# Side-chain changes in a minibinder against the antitoxin RelB

The target was the bacterial addiction module antitoxin RelB, or possibly one domain of it. Its binding site spanned loops, strands and helices and was rich in arginine and lysine.

Target sequence: MAVTFTVRYHSKVVADDIPALSPTWKERVRGAVESKLTLTPENYGKPLRQSLHGYRKLRVGDYRVVFRIERETVYVLAILHRSVVYKKAEERVKGKTF

The starting design was a helical minibinder of 83 residues: MSKLEKFLEEAKDLKKKYGISEEEFIEKFIKFFRAMLEKDNKEESEETAYDYFYDFVDLLEDYYQGEDEGDADDYEIIKKIMQ

This is the structural model for those sequences.
């Protein structure tokens, strides 16, 4: 029997990251989150290092979904282009939580 | 910790794990960084160097472990550089 994970988004993901995505990238990211992170998130994403320890990343084309898993919830910290995602994710870890 | 110190720590870890020298690590990162700036149409900055360095370390580990990233264009750059 499969366990379904709830996905929660950091406030800046909702306010900034998702609105900045084109309609095509919104669909691709949504599909990846639904197909990979709601069912078996521990099978996806590579653990991040140093200041992002405890987080994982999922590759979606040129974008990265930075997330962590707690119990049956996936917390998405960032959905950003690979050229800016890690520095911004580090800033968010130091700020307010979900 | 400065960004340079972070880079040197990652190079030490990879040297322990896979035997890559610090000189080879730096040379290959510079090639990767230049290729990524061109591919993504980005300018050199401390921010792009930092973020592309994260990807570089991740992709190098994938390469040494024999992982297949499919059609990921940045991984293709790694494979070409490592030939």
């Amino acid at each position: 029997m499969a366990v379904t994970f709830t996905v929660r988004y950091h406030s800046k993901v909702v306010a900034d990251d998702i609105p900045a995505l084109s309609p095509t990238w919104k669909e691709r990211v949504r599909g990846a989150v639904e197909s990979k992170l709601t069912l078996t998130p521990e099978n996806y994403g590579k653990p991040l290092r140093q200041s992002l320890h405890g987080y994982r990343k999922l590759r979606v084309g040129d974008y990265r979904v930075v997330f962590r898993i707690e119990r049956e919830t996936v917390y998405v910290l960032a959905i950003l282009h690979r050229s800016v995602v890690y520095k911004k994710a580090e800033e968010r870890v130091k700020g307010k939580t979900f | 910790m400065s960004k340079l110190e972070k880079f040197l720590e990652e190079a030490k870890d990879l040297k322990k794990k896979y035997g890559i020298s610090e000189e080879e690590f730096i040379e290959k990162f510079i090639k990767f960084f230049r290729a990524m700036l061109e591919k993504d149409n980005k300018e050199e900055s401390e921010e792009t160097a930092y973020d592309y360095f994260y990807d570089f370390v991740d992709l190098l580990e994938d390469y040494y472990q024999g992982e297949d990233e499919g059609d990921a264009d940045d991984y293709e750059i790694i494979k070409k550089i490592m030939q």

All structures and effects described here were computed, not measured.

## 1. Position 68

When Asp68 to Tyr was introduced, the predicted verdict for binding was improvement. This loop aspartate had no stable partner, whereas the tyrosine lay against target Arg59, plausibly because an aromatic ring suits arginine's flat guanidinium group. Although binder Asp74 lost its salt bridge to that arginine, the variant became the incumbent, the design on which further changes were made.

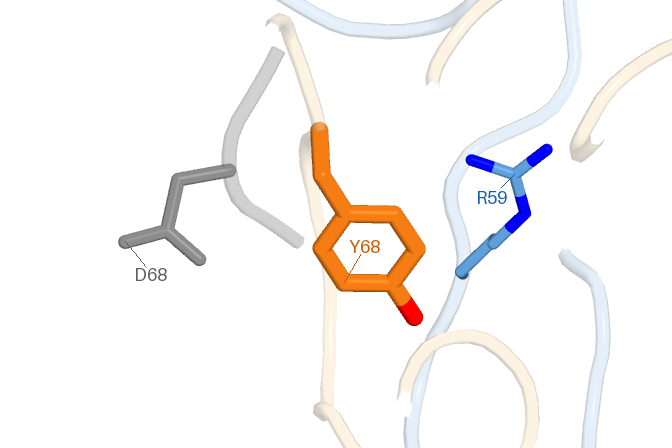
Asp68 to Tyr beside target Arg59, with the old side chain gray, the new one orange and the target blue. The close-ups each come from a single predicted structure, whose polar contacts are dashed; the text counts only contacts that most of the models share.

## 2. Positions 7, 40 and 61

With Phe7 to Asp, Asp40 to Leu and Glu61 to Leu, binding was expected to be far poorer. In the incumbent, Phe7 rested on target Arg49 and Gln50, Asp40 paired with target Arg82, and Glu61 with target Lys46 and Arg49. Leucine cannot form such salt bridges, but no reliable complex emerged to show which loss mattered.

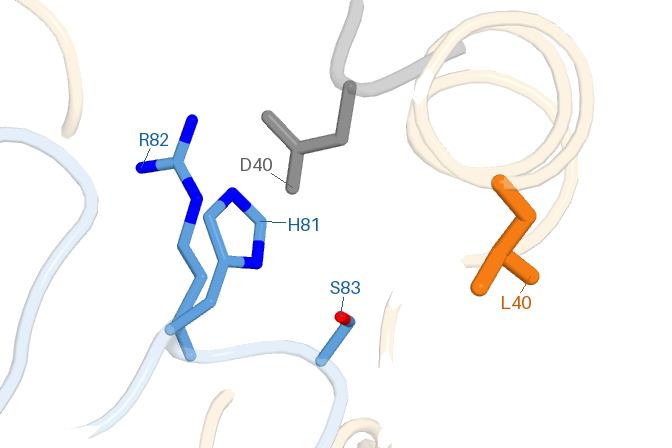
Asp40 to Leu, overlaid on the incumbent's pose, near target His81, Arg82 and Ser83.

## 3. Positions 47, 54 and 68

Glu47 to Asp, Tyr54 to His and Tyr68 to Ser left predicted affinity about unchanged. Asp47 gained a salt bridge to target Lys87. His54 still touched target Tyr86 but lost Leu48 and the Arg49 backbone, while Ser68 gave up target Arg59. Gains and losses may have cancelled, and the incumbent stayed.

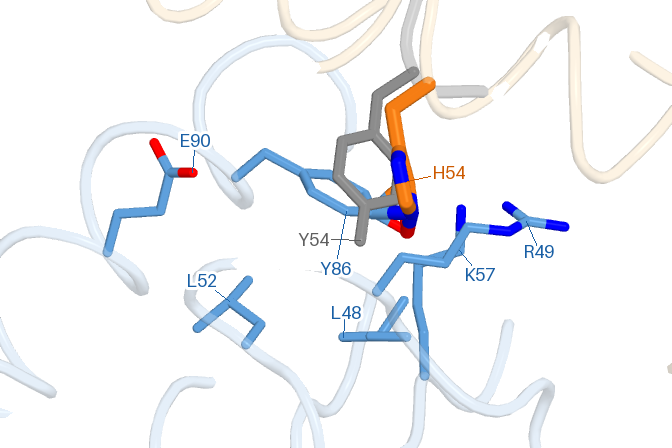
Tyr54 to His among target Leu48, Arg49 and Tyr86.

## 4. Positions 51, 55 and 69

Modelled with the target, the variant carrying Asp51 to Glu, Asp55 to Ala and Glu69 to Asn seemed a far weaker binder. Its placement was uncertain. In helix 3, Asp51 had hydrogen-bonded to the target backbone from Val84 to Lys87, and Asp55 had paired with target Lys57 and Arg64; loop residue Glu69 had touched target Tyr44. Losing the charge at 55 was a plausible but unisolated cause.

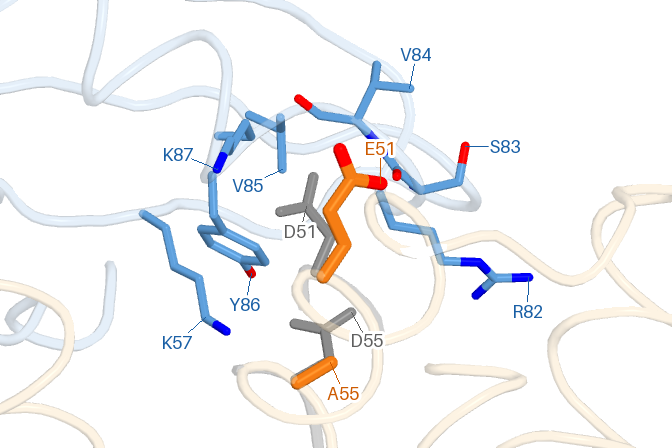
Asp51 to Glu and Asp55 to Ala, overlaid on the incumbent's pose, near target Lys57 and Tyr86.

## 5. Positions 7, 39 and 71

For Phe7 to Ser, Lys39 to Asp and Asp71 to Phe, the computed verdict was severe impairment. No dependable pose was found. Lys39 had only grazed target Arg82, so the likelier costs were the packing of Phe7 and the bonds from Asp71 to target Arg28 and the Gly61 backbone.

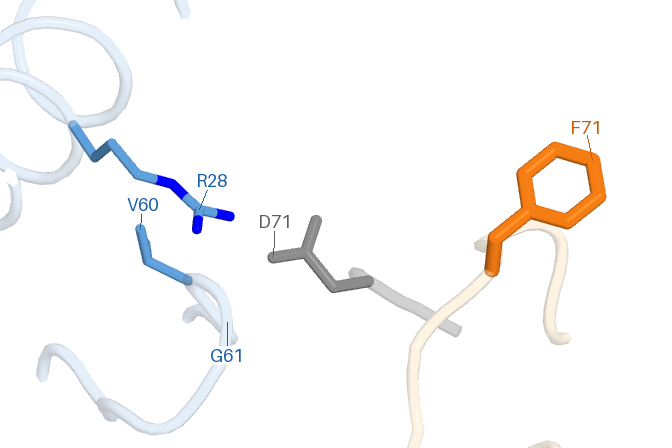
Asp71 to Phe, overlaid on the incumbent's pose, near target Arg28, Val60 and Gly61.

## 6. Positions 55, 68 and 71

Once Asp55 to Trp, Tyr68 to Asn and Asp71 to Gln were made, predicted binding was much poorer. The binder could not be placed reliably. Bulky, neutral tryptophan presumably suited target Lys57 and Arg64 badly, although the other changes also removed the ring beside target Arg59 and the charge facing target Arg28.

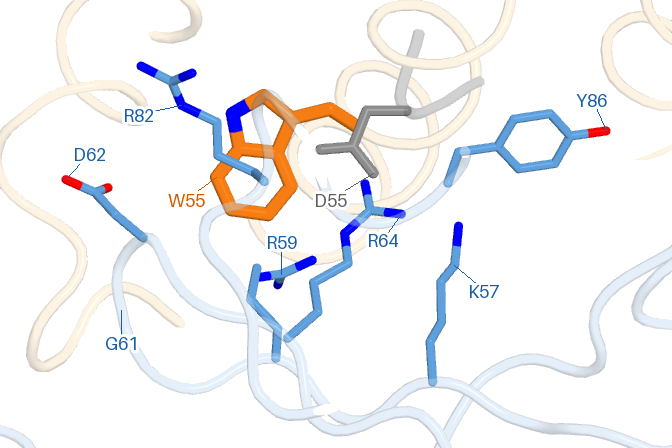
Asp55 to Trp with target Lys57, Arg64 and Tyr86.

## 7. Positions 10 and 51

Glu10 to Lys with Asp51 to Tyr sharply lowered predicted affinity. The complex became uncertain. Glu10, in helix 1, had paired with target Arg49, which lysine would probably repel. Tyrosine, in turn, was unlikely to reproduce the hydrogen bonds between the Asp51 carboxylate and the target backbone.

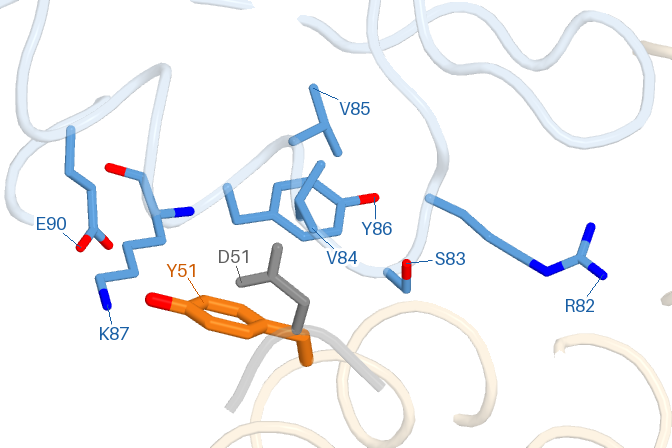
Asp51 to Tyr beside target Ser83 through Lys87.

## 8. Positions 51 and 55

The variant combining Asp51 to Glu and Asp55 to Glu appeared a stronger binder when modelled. Glu51 kept the backbone hydrogen bonds to target Val85, Tyr86 and Lys87, though not Val84, and Glu55 still engaged target Lys57, Arg64 and Tyr86. The longer acids were carried forward, although the contacts did not explain their advantage.

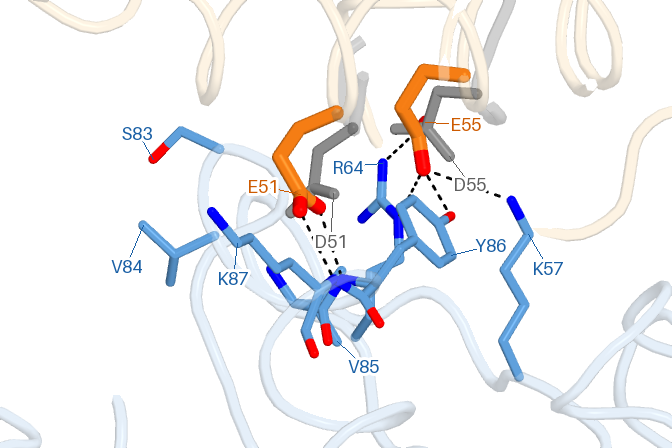
Asp51 to Glu and Asp55 to Glu with target Lys57, Arg64 and Ser83 through Lys87.

## 9. Position 3

When Lys3 to Glu was introduced, the predicted verdict was impairment. The lysine had no lasting contact, whereas the glutamate paired with target Lys87. Elsewhere, binder Lys6 paired with target Glu90, but binder Lys17 approached the like-charged target Arg49. That repulsion may have contributed; the added salt bridges did not account for the decline, and the change was dropped.

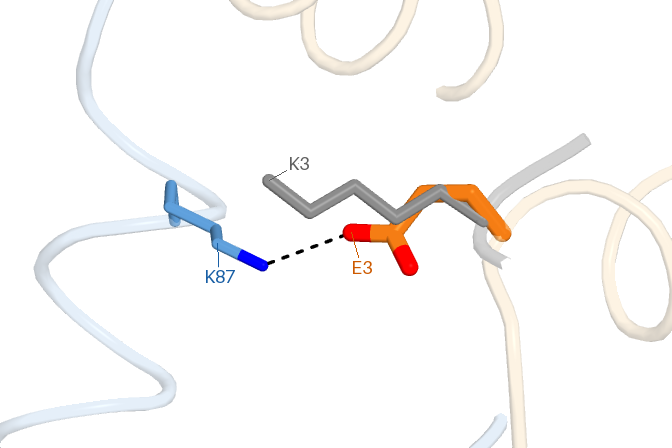
Lys3 to Glu beside target Lys87.

## 10. Positions 55 and 69

With Glu55 to Asp and Glu69 to Ile, binding was expected to be far poorer. Asp55 kept its salt bridges but lost target Tyr86. Ile69 merely brushed target Arg59, giving up packing on Tyr44 and hydrogen bonds to Gly45 and Arg59. Since Asp55 had served in earlier incumbents, the loop change may have mattered, or aspartate may have fitted poorly alongside Glu51.

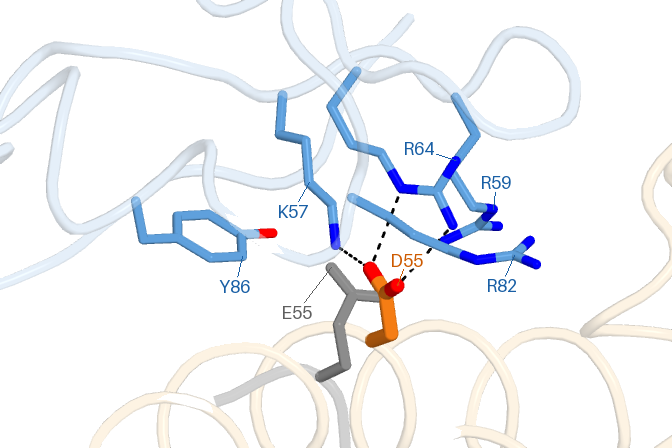
Glu55 to Asp with target Lys57, Arg64 and Tyr86.

## 11. Positions 55 and 68

Glu55 to Asp with Tyr68 to Asn greatly lowered computed affinity. No trustworthy pose remained. The changes shortened the acid facing target Lys57 and Arg64 and removed the ring against target Arg59. Variant 3 had tolerated losing that ring, so the damage may have depended on context.

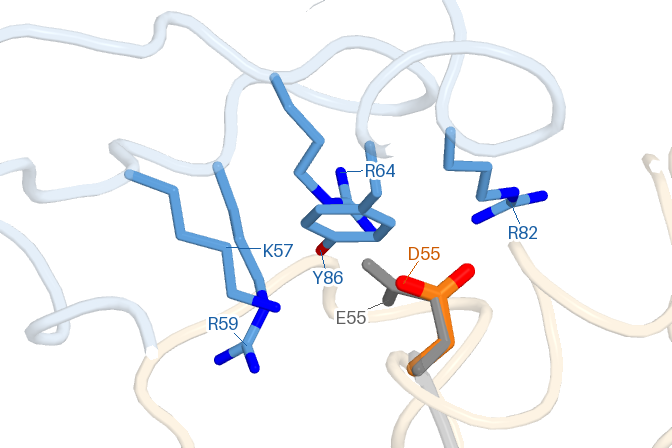
Glu55 to Asp, overlaid on the incumbent's pose, near target Lys57, Arg59 and Arg64.

## 12. Positions 54, 73 and 74

Modelled in complex, the variant with Tyr54 to Met, Asp73 to Glu and Asp74 to Tyr seemed much weaker. Met54 kept target Tyr86 but lost Leu48 and the Arg49 backbone. In helix 4, Glu73 found no partner, while Tyr74 traded salt bridges with target Arg64 and Arg82 for contacts with target Gly61, Asp62 and Arg82, perhaps a poor exchange at so basic a site. Binder Glu55 also lost target Tyr86.

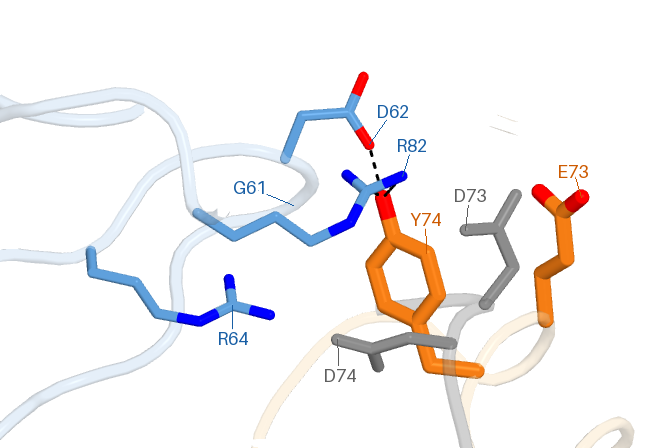
Asp74 to Tyr and Asp73 to Glu near target Gly61, Asp62, Arg64 and Arg82.

## 13. Positions 6, 36 and 54

For Lys6 to Leu, Met36 to Phe and Tyr54 to Arg, the computed verdict was improvement. Leu6 settled against target Gln50, which lysine had only skimmed, and Phe36 maintained packing on target Arg82. Arg54 lost target Leu48 but preserved the Arg49 backbone bond and Tyr86 contact, adding a salt bridge to target Glu90. Its length and charge plausibly helped, but all three changes were adopted together.

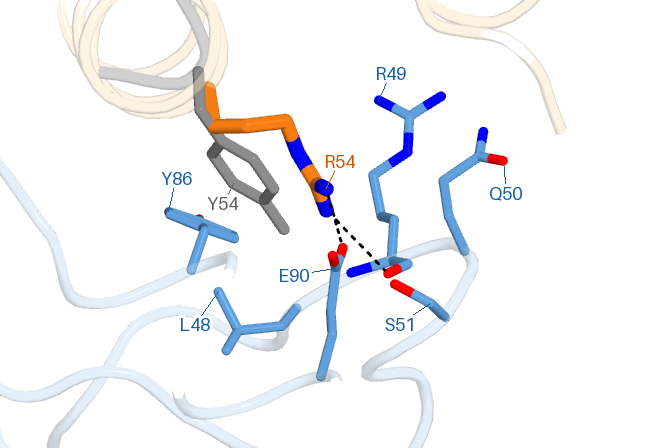
Tyr54 to Arg among target Arg49, Tyr86 and Glu90.

## 14. Positions 59 and 60

With Leu59 to Asp and Leu60 to Ala, binding was predicted to be better. Binder Leu59 had scarcely reached target Arg59, whereas aspartate formed a salt bridge with it, and binder Glu55 regained target Tyr86. Position 60 made no stable target contact in either form, so charge pairing was the likelier explanation. Both changes entered the incumbent.

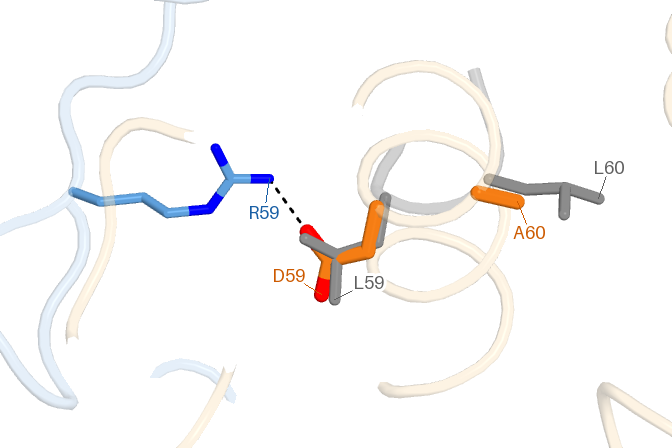
Leu59 to Asp and Leu60 to Ala near target Arg59.

## 15. Positions 59 and 71

Asp59 to Gly with Asp71 to Tyr steeply lowered predicted affinity. The salt bridges to target Arg59 and Arg28 disappeared, and new contacts between Tyr71 and target Arg59 evidently did not compensate. Glycine may also have destabilized helix 3. The incumbent was retained.

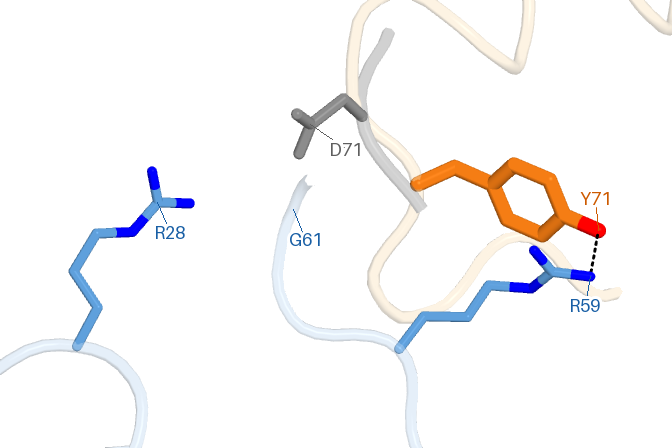
Asp71 to Tyr with target Arg28, Arg59 and Gly61.

## 16. Positions 42, 56 and 69

The modelled variant with Lys42 to Val, Phe56 to Tyr and Glu69 to Asp seemed a stronger binder. Val42 rested on target Ser83 as lysine had, and position 56 remained without a steady target partner. Asp69 paired with target Arg59, which Glu69 by then hardly touched, and binder Asp13 gained a salt bridge to target Arg49. These pairings may explain the gain, and all three changes were kept.

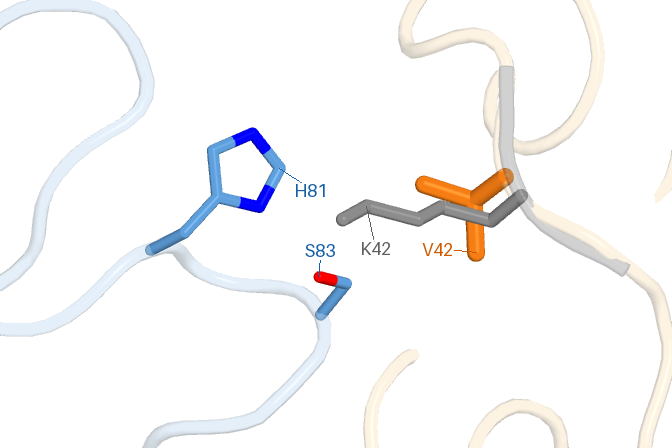
Lys42 to Val beside target His81 and Ser83.

## What the predictions favored

Variant 16 was the best design overall, predicted to bind far better than the start, with a confidently modelled interface.

Final sequence: MSKLELFLEEAKDLKKKYGISEEEFIEKFIKFFRAFLEKDNVEESEETAYEYFREYVDDAEDYYQGEYDGDADDYEIIKKIMQ

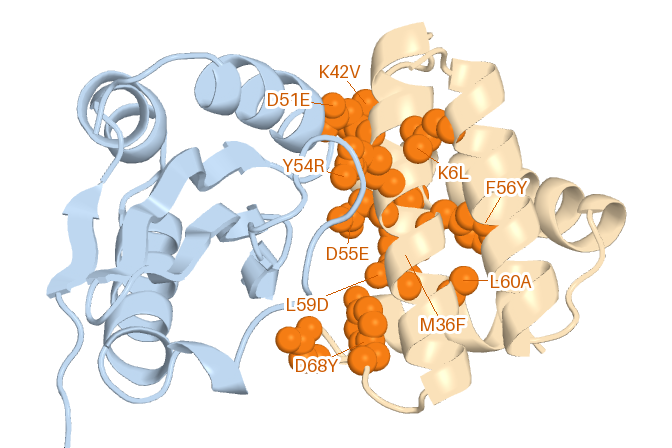
The final complex, with the target pale blue, the binder pale orange and side chains differing from the start as orange spheres.

The predictions favored an acidic helix 3 at the heart of the interface: Glu51 for the target backbone from Val85 to Lys87, Glu55 for target Lys57 and Arg64, and Asp59 for target Arg59. Arginine at binder position 54 was a useful exception, reaching target Glu90. Around this core, the favored design placed Tyr68 and Asp69 against target Arg59, acids at 10, 13 and 61 against target Arg49, and Phe36 with acids at 40 and 74 against target Arg82.

The predictions disfavored replacing interface acids with neutral or basic side chains, notably at binder positions 51, 55, 59, 71 and 74, although that evidence came from combined changes. Added negative charge was not sufficient in itself, since glutamate at binder position 3 formed a salt bridge yet lowered predicted affinity.